Target, copper resistance protein C from Skermanella aerolata: MRGWIMALGLLAMIGLTGQAEAHAKLREASPAEGIVKSAPAEVIVTFTEALEPKFSKIEVTDSKGQRVDQGTAQAVPGEPARLAVALKPLAAGTYKVTWRVVSVDTHRSEGSYQFTVAP

Starting binder, a nanobody numbered sequentially along its chain: QVQLQESGGGLVQPGGSLRLSCAASGSISNLKSFGWYRQAPGKQREPVAISFNPDDPLYAEPVKGRFTISRDNAQNKVYLQMNSLKPEDTAVYYCWLRRGGSEPLSWGQGTQVTVSS

Predicted structure:
Amino acid sequence: MRGWIMALGLLAMIGLTGQAEAHAKLREASPAEGIVKSAPAEVIVTFTEALEPKFSKIEVTDSKGQRVDQGTAQAVPGEPARLAVALKPLAAGTYKVTWRVVSVDTHRSEGSYQFTVAP
Amino acid sequence: QVQLQESGGGLVQPGGSLRLSCAASGSISNLKSFGWYRQAPGKQREPVAISFNPDDPLYAEPVKGRFTISRDNAQNKVYLQMNSLKPEDTAVYYCWLRRGGSEPLSWGQGTQVTVSS
Repeated sequence: MRGWIMALGLLAMIGLTGQAEAHAKLREASPAEGIVKSAPAEVIVTFTEALEPKFSKIEVTDSKGQRVDQGTAQAVPGEPARLAVALKPLAAGTYKVTWRVVSVDTHRSEGSYQFTVAP
Repeated sequence: QVQLQESGGGLVQPGGSLRLSCAASGSISNLKSFGWYRQAPGKQREPVAISFNPDDPLYAEPVKGRFTISRDNAQNKVYLQMNSLKPEDTAVYYCWLRRGGSEPLSWGQGTQVTVSS
């Protein structure tokens, strides 16, 4: 019980700790950072806050910096903290996911991670 | 939490202009962000424009180049200048803002904009 109470406290602390620390943060990603066994067809990222998808972007680039995503990230229905973007068929190699998001409570944040598709 | 009141809506012909105002009940000199949403009949609320501190506006694609967000700290007002209005801009427009100091997001009550001949 105390563990999930601390998680609830973190959500409350985001609302109570001041505006500088209430940025949406990457909570989980599919594919996750690291090596994946097969080429994903999409990137799905989940944040700690609900997002404004029309002001938020996800870009995926290969090792040469070329875009491999297929357009604008889409909100996942019923899951306002999640964005998805389709990918072109991927070869083995390393890819960088870059995100720039705006939360519904109007905070901006950005970041990146990498995943590698095994041969 | 600051109170917000929108004004400046109304009926306008296609191609016309309107300037929406949003009066805040307190100082906005420490704004973190502010913006406008709209909701058309039968549609979900959608974002129109957002600006951050320092001013760095983003616009929804349908309004880019036609709408301009701004603020006047001395008068405690936020604005939306709407030019080249189209029937698809018909909606209730809501302002919102977030001030510094851990204040929650504040919303206005909305103002109707109708673009029709």

The site comprises target strand residues V102, T106, H107 and R108, and loop residues E52, K54, F55 and D105. The binder initially meets it with all three CDR loops and framework residues Y37, E46 and P47. Binding has not been measured; every structure and effect here is a computed prediction. Each design alters the best binder so far, called the parent.

## Design 1: I50L and S102Y

Problem: Would I50L in CDR2 and S102Y in CDR3 change how the binder holds the target?

Solution: No, predicted binding is essentially unchanged. Leucine, as large and nonpolar as isoleucine, keeps the packing against target F55 and T106. Serine had no stable contact, and tyrosine reaches target A20 without evident benefit. The parent stays.

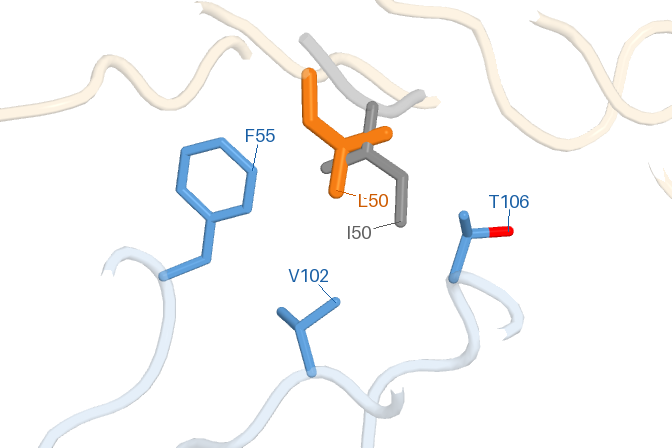
I50L near target F55, V102 and T106, with the old side chain gray, the new one orange and target residues blue. These views use one predicted model apiece and draw its polar contacts as dashes; only those that persist from model to model count as bonds in the text.

## Design 2: L58F and Y59R

Problem: Do L58F and Y59R, both in CDR2, strengthen binding?

Solution: No, predicted binding weakens. L58 rested against target F55, which Y59 only grazed. A bulkier ring or a new charge may suit this nonpolar patch poorly, but the variant cannot be placed reliably enough to tell. Both are dropped.

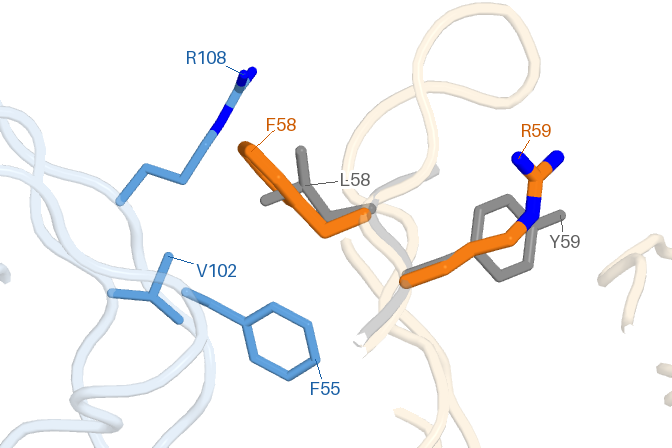
L58F and Y59R near target F55, V102 and R108.

## Design 3: D56N and R98H

Problem: Does the binder lose affinity with D56N in CDR2 and R98H in CDR3?

Solution: Yes, modelled affinity falls. D56 formed a salt bridge with target R108, while R98 hydrogen-bonded to the backbone of target D105 and lay against H107. The new arrangement is uncertain, but asparagine lacks the charge and histidine the reach, so either could be responsible. Neither is kept.

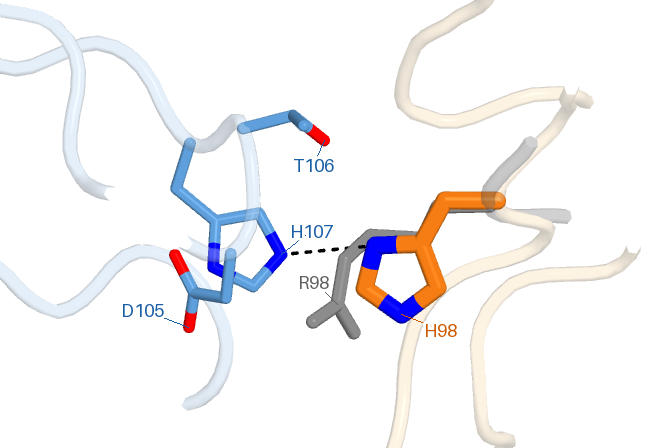
R98H beside target D105, T106 and H107.

## Design 4: I50V and Y59W

Problem: Would I50V with Y59W bind any differently from the parent?

Solution: Yes, more weakly, by prediction. Valine shortens a side chain that touched target F55 and T106, while tryptophan adds bulk at the edge of F55. With no dependable model of the complex, lost packing and crowding both remain possible. The parent stays.

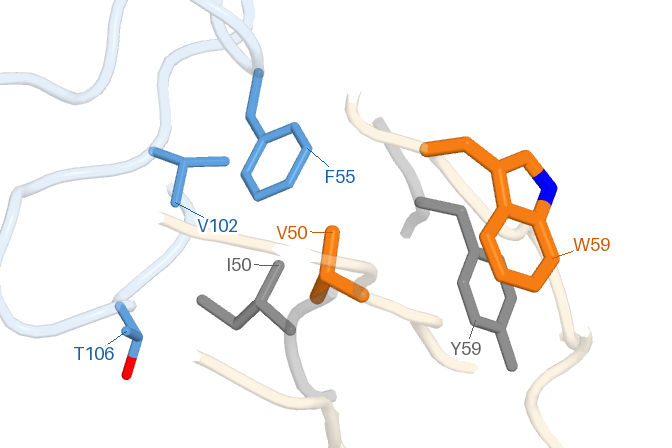
I50V and Y59W near target F55, V102 and T106.

## Design 5: E103R and P104T

Problem: Do the CDR3 substitutions E103R and P104T strengthen binding?

Solution: Yes, predicted binding strengthens. Neither original residue held a lasting contact; now R103 just brushes target A20 and T104 still has none. The contacts do not explain the gain, though reversing a charge near target D105 or freeing the loop from proline might. This becomes the parent.

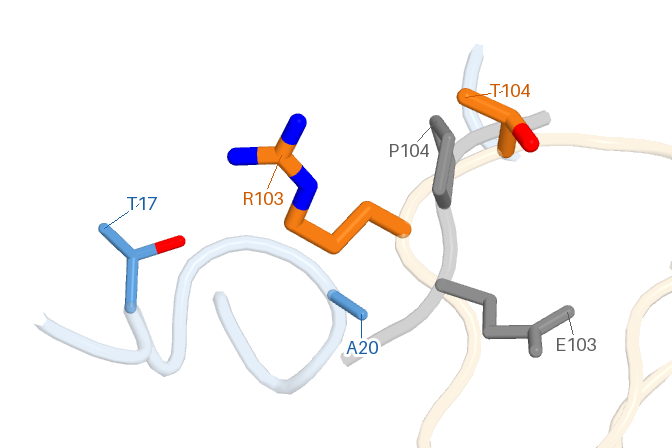
E103R and P104T with target T17 and A20.

## Design 6: R99L

Problem: Does the R99L variant lose affinity?

Solution: No, computed affinity is preserved. Neither side chain at this CDR3 position engages the target consistently, so its charge seems dispensable. Neighboring R98 loses its hydrogen bond to the backbone of target D105 at no apparent cost. The parent keeps R99.

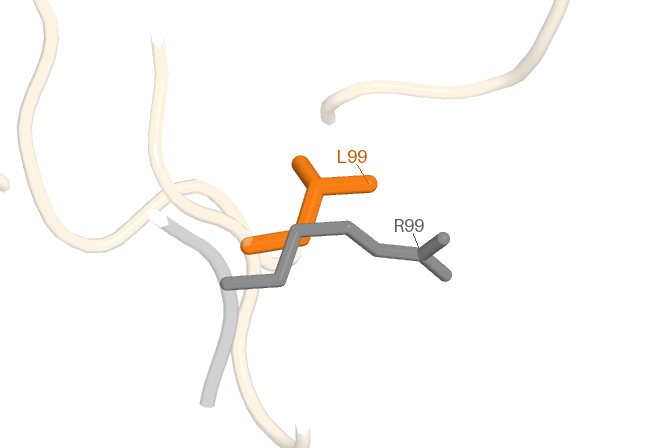
R99L, with no target residue close enough to draw.

## Design 7: I50N and D56E

Problem: Would I50N with D56E change binding?

Solution: Yes, it is predicted to be far weaker, and no reliable complex emerges. Asparagine puts a polar amide where isoleucine met target F55 and T106. Glutamate keeps the charge that paired with target R108, but its extra length may spoil the geometry. Either could contribute, and both are discarded.

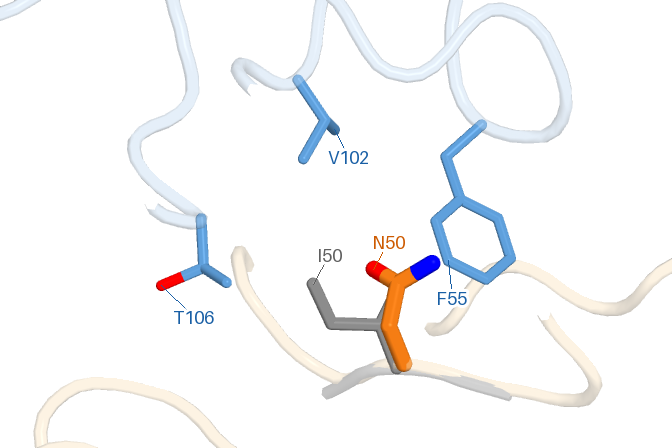
I50N laid onto the earlier design's pose, near target F55, V102 and T106.

## Design 8: L58I and L105P

Problem: Do L58I in CDR2 and L105P in CDR3 strengthen binding?

Solution: Yes, modelled binding improves. I58 still leans on target F55, while P105 lies against target D105 where leucine met T106. The backbone of binder R103 gains a hydrogen bond to target H107 as R98 loses one to it. Proline may set the loop in a useful shape, though the two substitutions share the credit. This is the new parent.

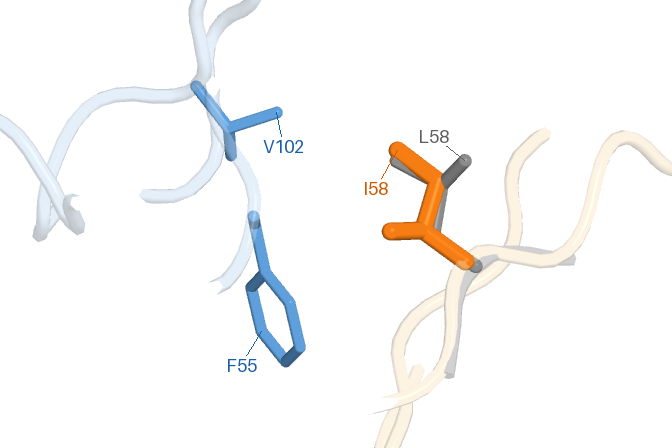
L58I beside target F55 and V102.

## Design 9: S33A and I58V

Problem: Does the binder lose affinity with S33A in CDR1 and I58V in CDR2?

Solution: Yes, predicted affinity drops. Alanine lacks the hydroxyl that hydrogen-bonded to target T106, and valine still meets target F55 with one carbon fewer. Either loss might matter. Binder E46 gains a salt bridge to target K54 and P105 touches T106, evidently without compensating. The parent stays.

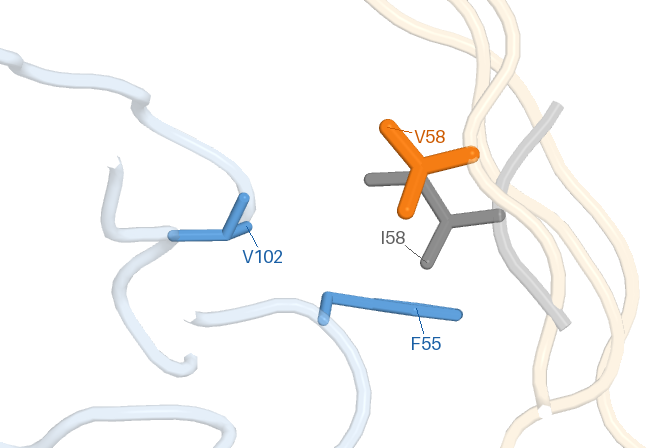
I58V beside target F55 and V102.

## Design 10: F52Y and R103Y

Problem: Would F52Y in CDR2 and R103Y in CDR3 alter binding?

Solution: Yes, it is expected to be much weaker. Binder F52 sat against target V102 and R108, and the R103 backbone bonded to target H107. An added hydroxyl may fit badly at 52, or a ring at 103, but the variant's placement is too uncertain to say. Both are dropped.

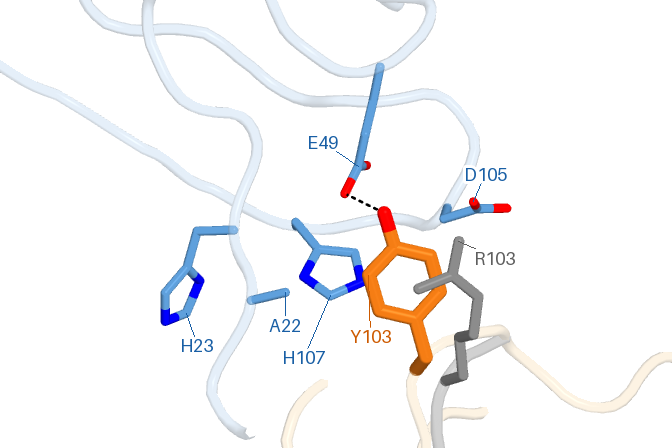
R103Y among target A22, H23, E49, D105 and H107.

## Design 11: F52K

Problem: Does F52K strengthen binding?

Solution: No, predicted binding weakens sharply, and this time a single substitution is responsible. No trustworthy complex results. Lysine probably fails twice, removing the flat ring that covered target V102 and bringing positive charge toward target R108. F52 stays.

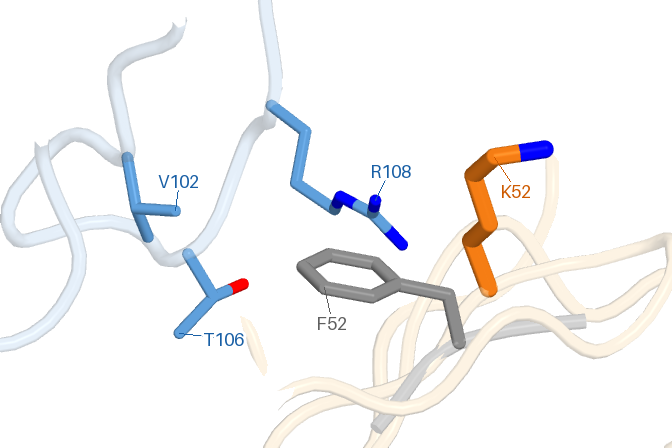
F52K near target V102, T106 and R108.

## Design 12: I50G and R103Q

Problem: Does the variant with I50G and R103Q lose affinity?

Solution: Yes, computed affinity declines. Q103 keeps the backbone hydrogen bond to target H107. Glycine, however, gives up target T106 and scarcely reaches F55, while binder Y37 and F52 pick up contact with F55, and F52 with T106. The missing side chain at 50 is the likelier cause, though it is not tested alone. Neither substitution is kept.

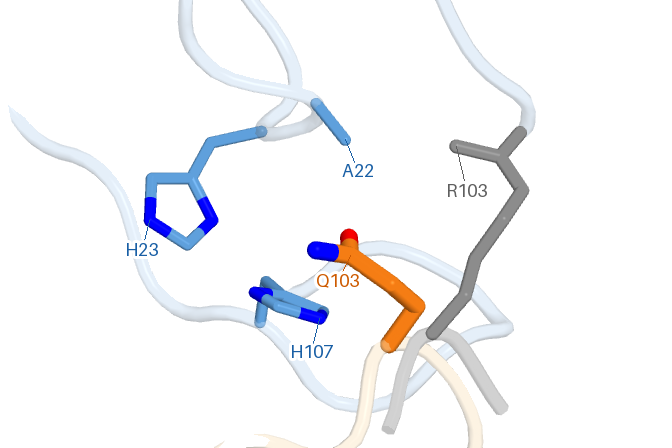
R103Q near target A22, H23 and H107.

## Design 13: F52W

Problem: Would F52W bind differently from the parent?

Solution: Yes, more weakly in the model. Tryptophan keeps the contacts with target V102 and R108 and adds a hydrogen bond to the T106 backbone. Elsewhere, binder Y37, E46 and A60 gain contacts, but P47 leaves target E52 and K54, and I50 leaves T106. The larger ring seems to shift the interface at a net cost. F52 stays.

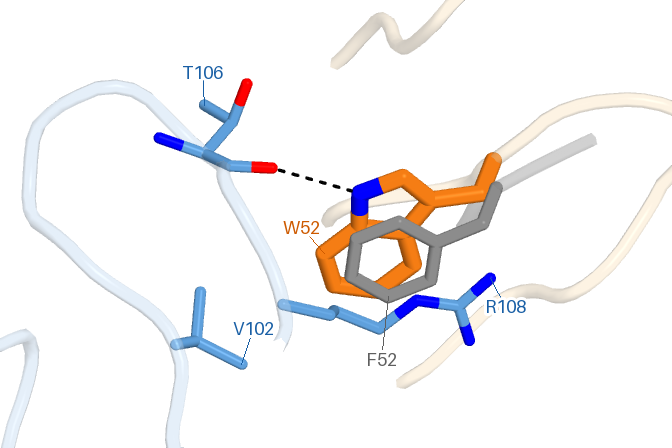
F52W beside target V102, T106 and R108.

## Design 14: I58V and R98K

Problem: Do I58V and R98K strengthen binding?

Solution: No, predicted binding is far weaker, with no convincing complex. R98 hydrogen-bonded to target T106 and the backbones of D105 and T106, and lay against H107. Lysine keeps the charge but lacks arginine's flat, multiple-donor tip. That is a plausible cause, although valine also trims the side chain facing target F55. Both are discarded.

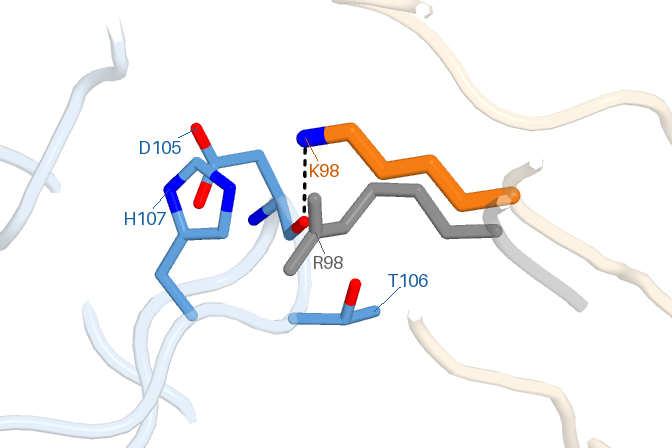
R98K near target D105, T106 and H107.

## Design 15: R103H

Problem: Does the R103H variant lose affinity?

Solution: No, modelled affinity holds. Histidine makes the same backbone hydrogen bond to target H107 as arginine and glutamine did. A main-chain contact can survive a change of side chain, which likely explains the tolerance. The parent keeps R103.

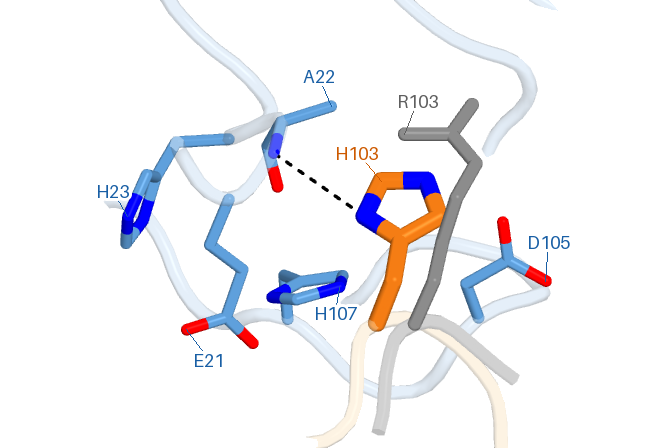
R103H among target E21, A22, H23, D105 and H107.

## Design 16: W96N

Problem: Would W96N, at the base of CDR3, change binding?

Solution: Yes, it is predicted to be far stronger. Tryptophan pressed on target T106, which asparagine hardly reaches. Binder A60 now meets target F55, T104 meets D105, and P105 meets T106. Meanwhile, binder Y37 loses its hydrogen bond to target E52, P47 leaves K54, and I50 leaves T106. Removing the bulky ring may let CDR3 settle closer. This becomes the parent.

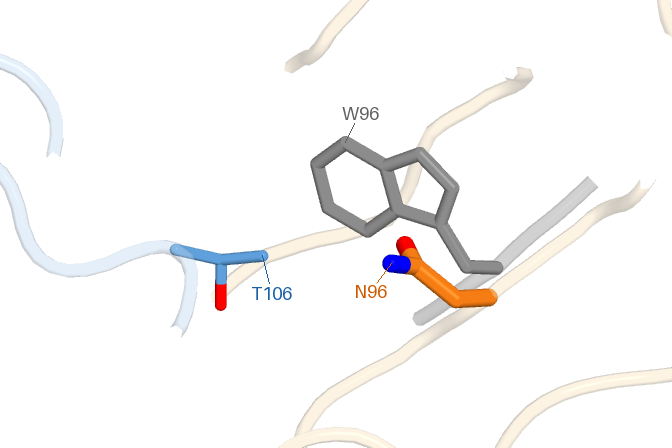
W96N beside target T106.

## Design 17: S33A and P57T

Problem: Do S33A in CDR1 and P57T in CDR2 strengthen binding?

Solution: No, predicted binding stays about the same. Alanine again forfeits the hydrogen bond to target T106, and neither residue at 57 holds a contact. Binder D56 now packs against target R108, and R103 hydrogen-bonds to target H23. Either the serine bond matters little here or these gains offset it. The parent stays.

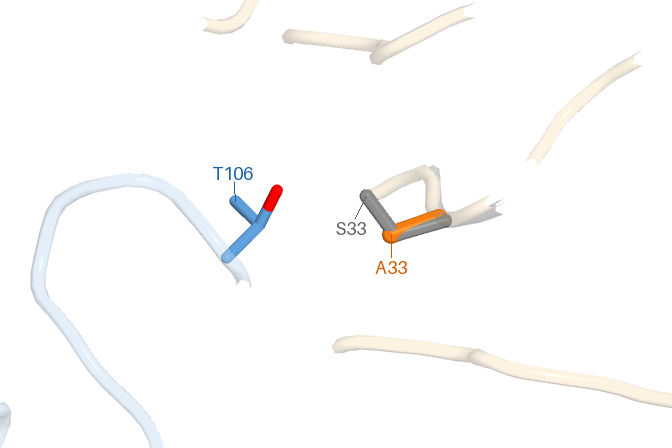
S33A beside target T106.

## What the target wants

The best design overall is design 16, carrying L58I, W96N, E103R, P104T and L105P. It is predicted to bind far better than the start, with moderate confidence in the interface.

Final binder: QVQLQESGGGLVQPGGSLRLSCAASGSISNLKSFGWYRQAPGKQREPVAISFNPDDPIYAEPVKGRFTISRDNAQNKVYLQMNSLKPEDTAVYYCNLRRGGSRTPSWGQGTQVTVSS

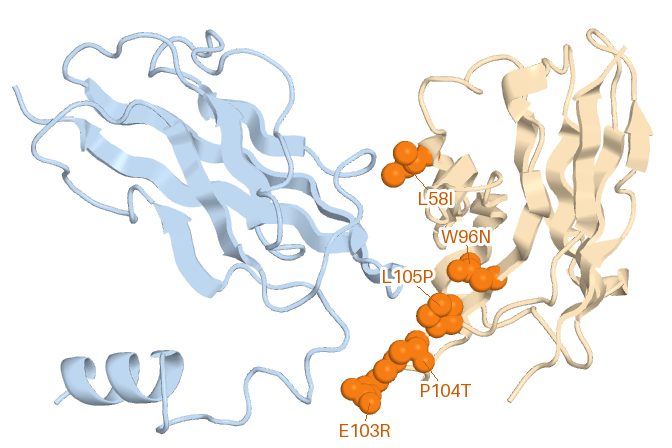
The final complex, with the target pale blue, the binder pale orange and side chains that differ from the start as orange spheres.

The predictions favor nonpolar cover for target F55, supplied by binder P47, I50, I58 and A60, with isoleucine or leucine at 50 and 58. Against target V102 and R108 they favor phenylalanine at binder 52, with D56 providing the salt bridge.

Along target D105, T106 and H107, they favor the hydrogen bonds of binder R98, the packing of T104 and P105, and asparagine over tryptophan at 96. Binder 103 contributes its backbone and accepts arginine or histidine, while the S33 hydroxyl appears optional in the final setting.

The clearest things to avoid are lysine or tryptophan at binder 52. Small or polar residues at 50, valine or phenylalanine at 58, and replacements of D56, Y59 or R98 also fare poorly in prediction, though only ever in paired substitutions.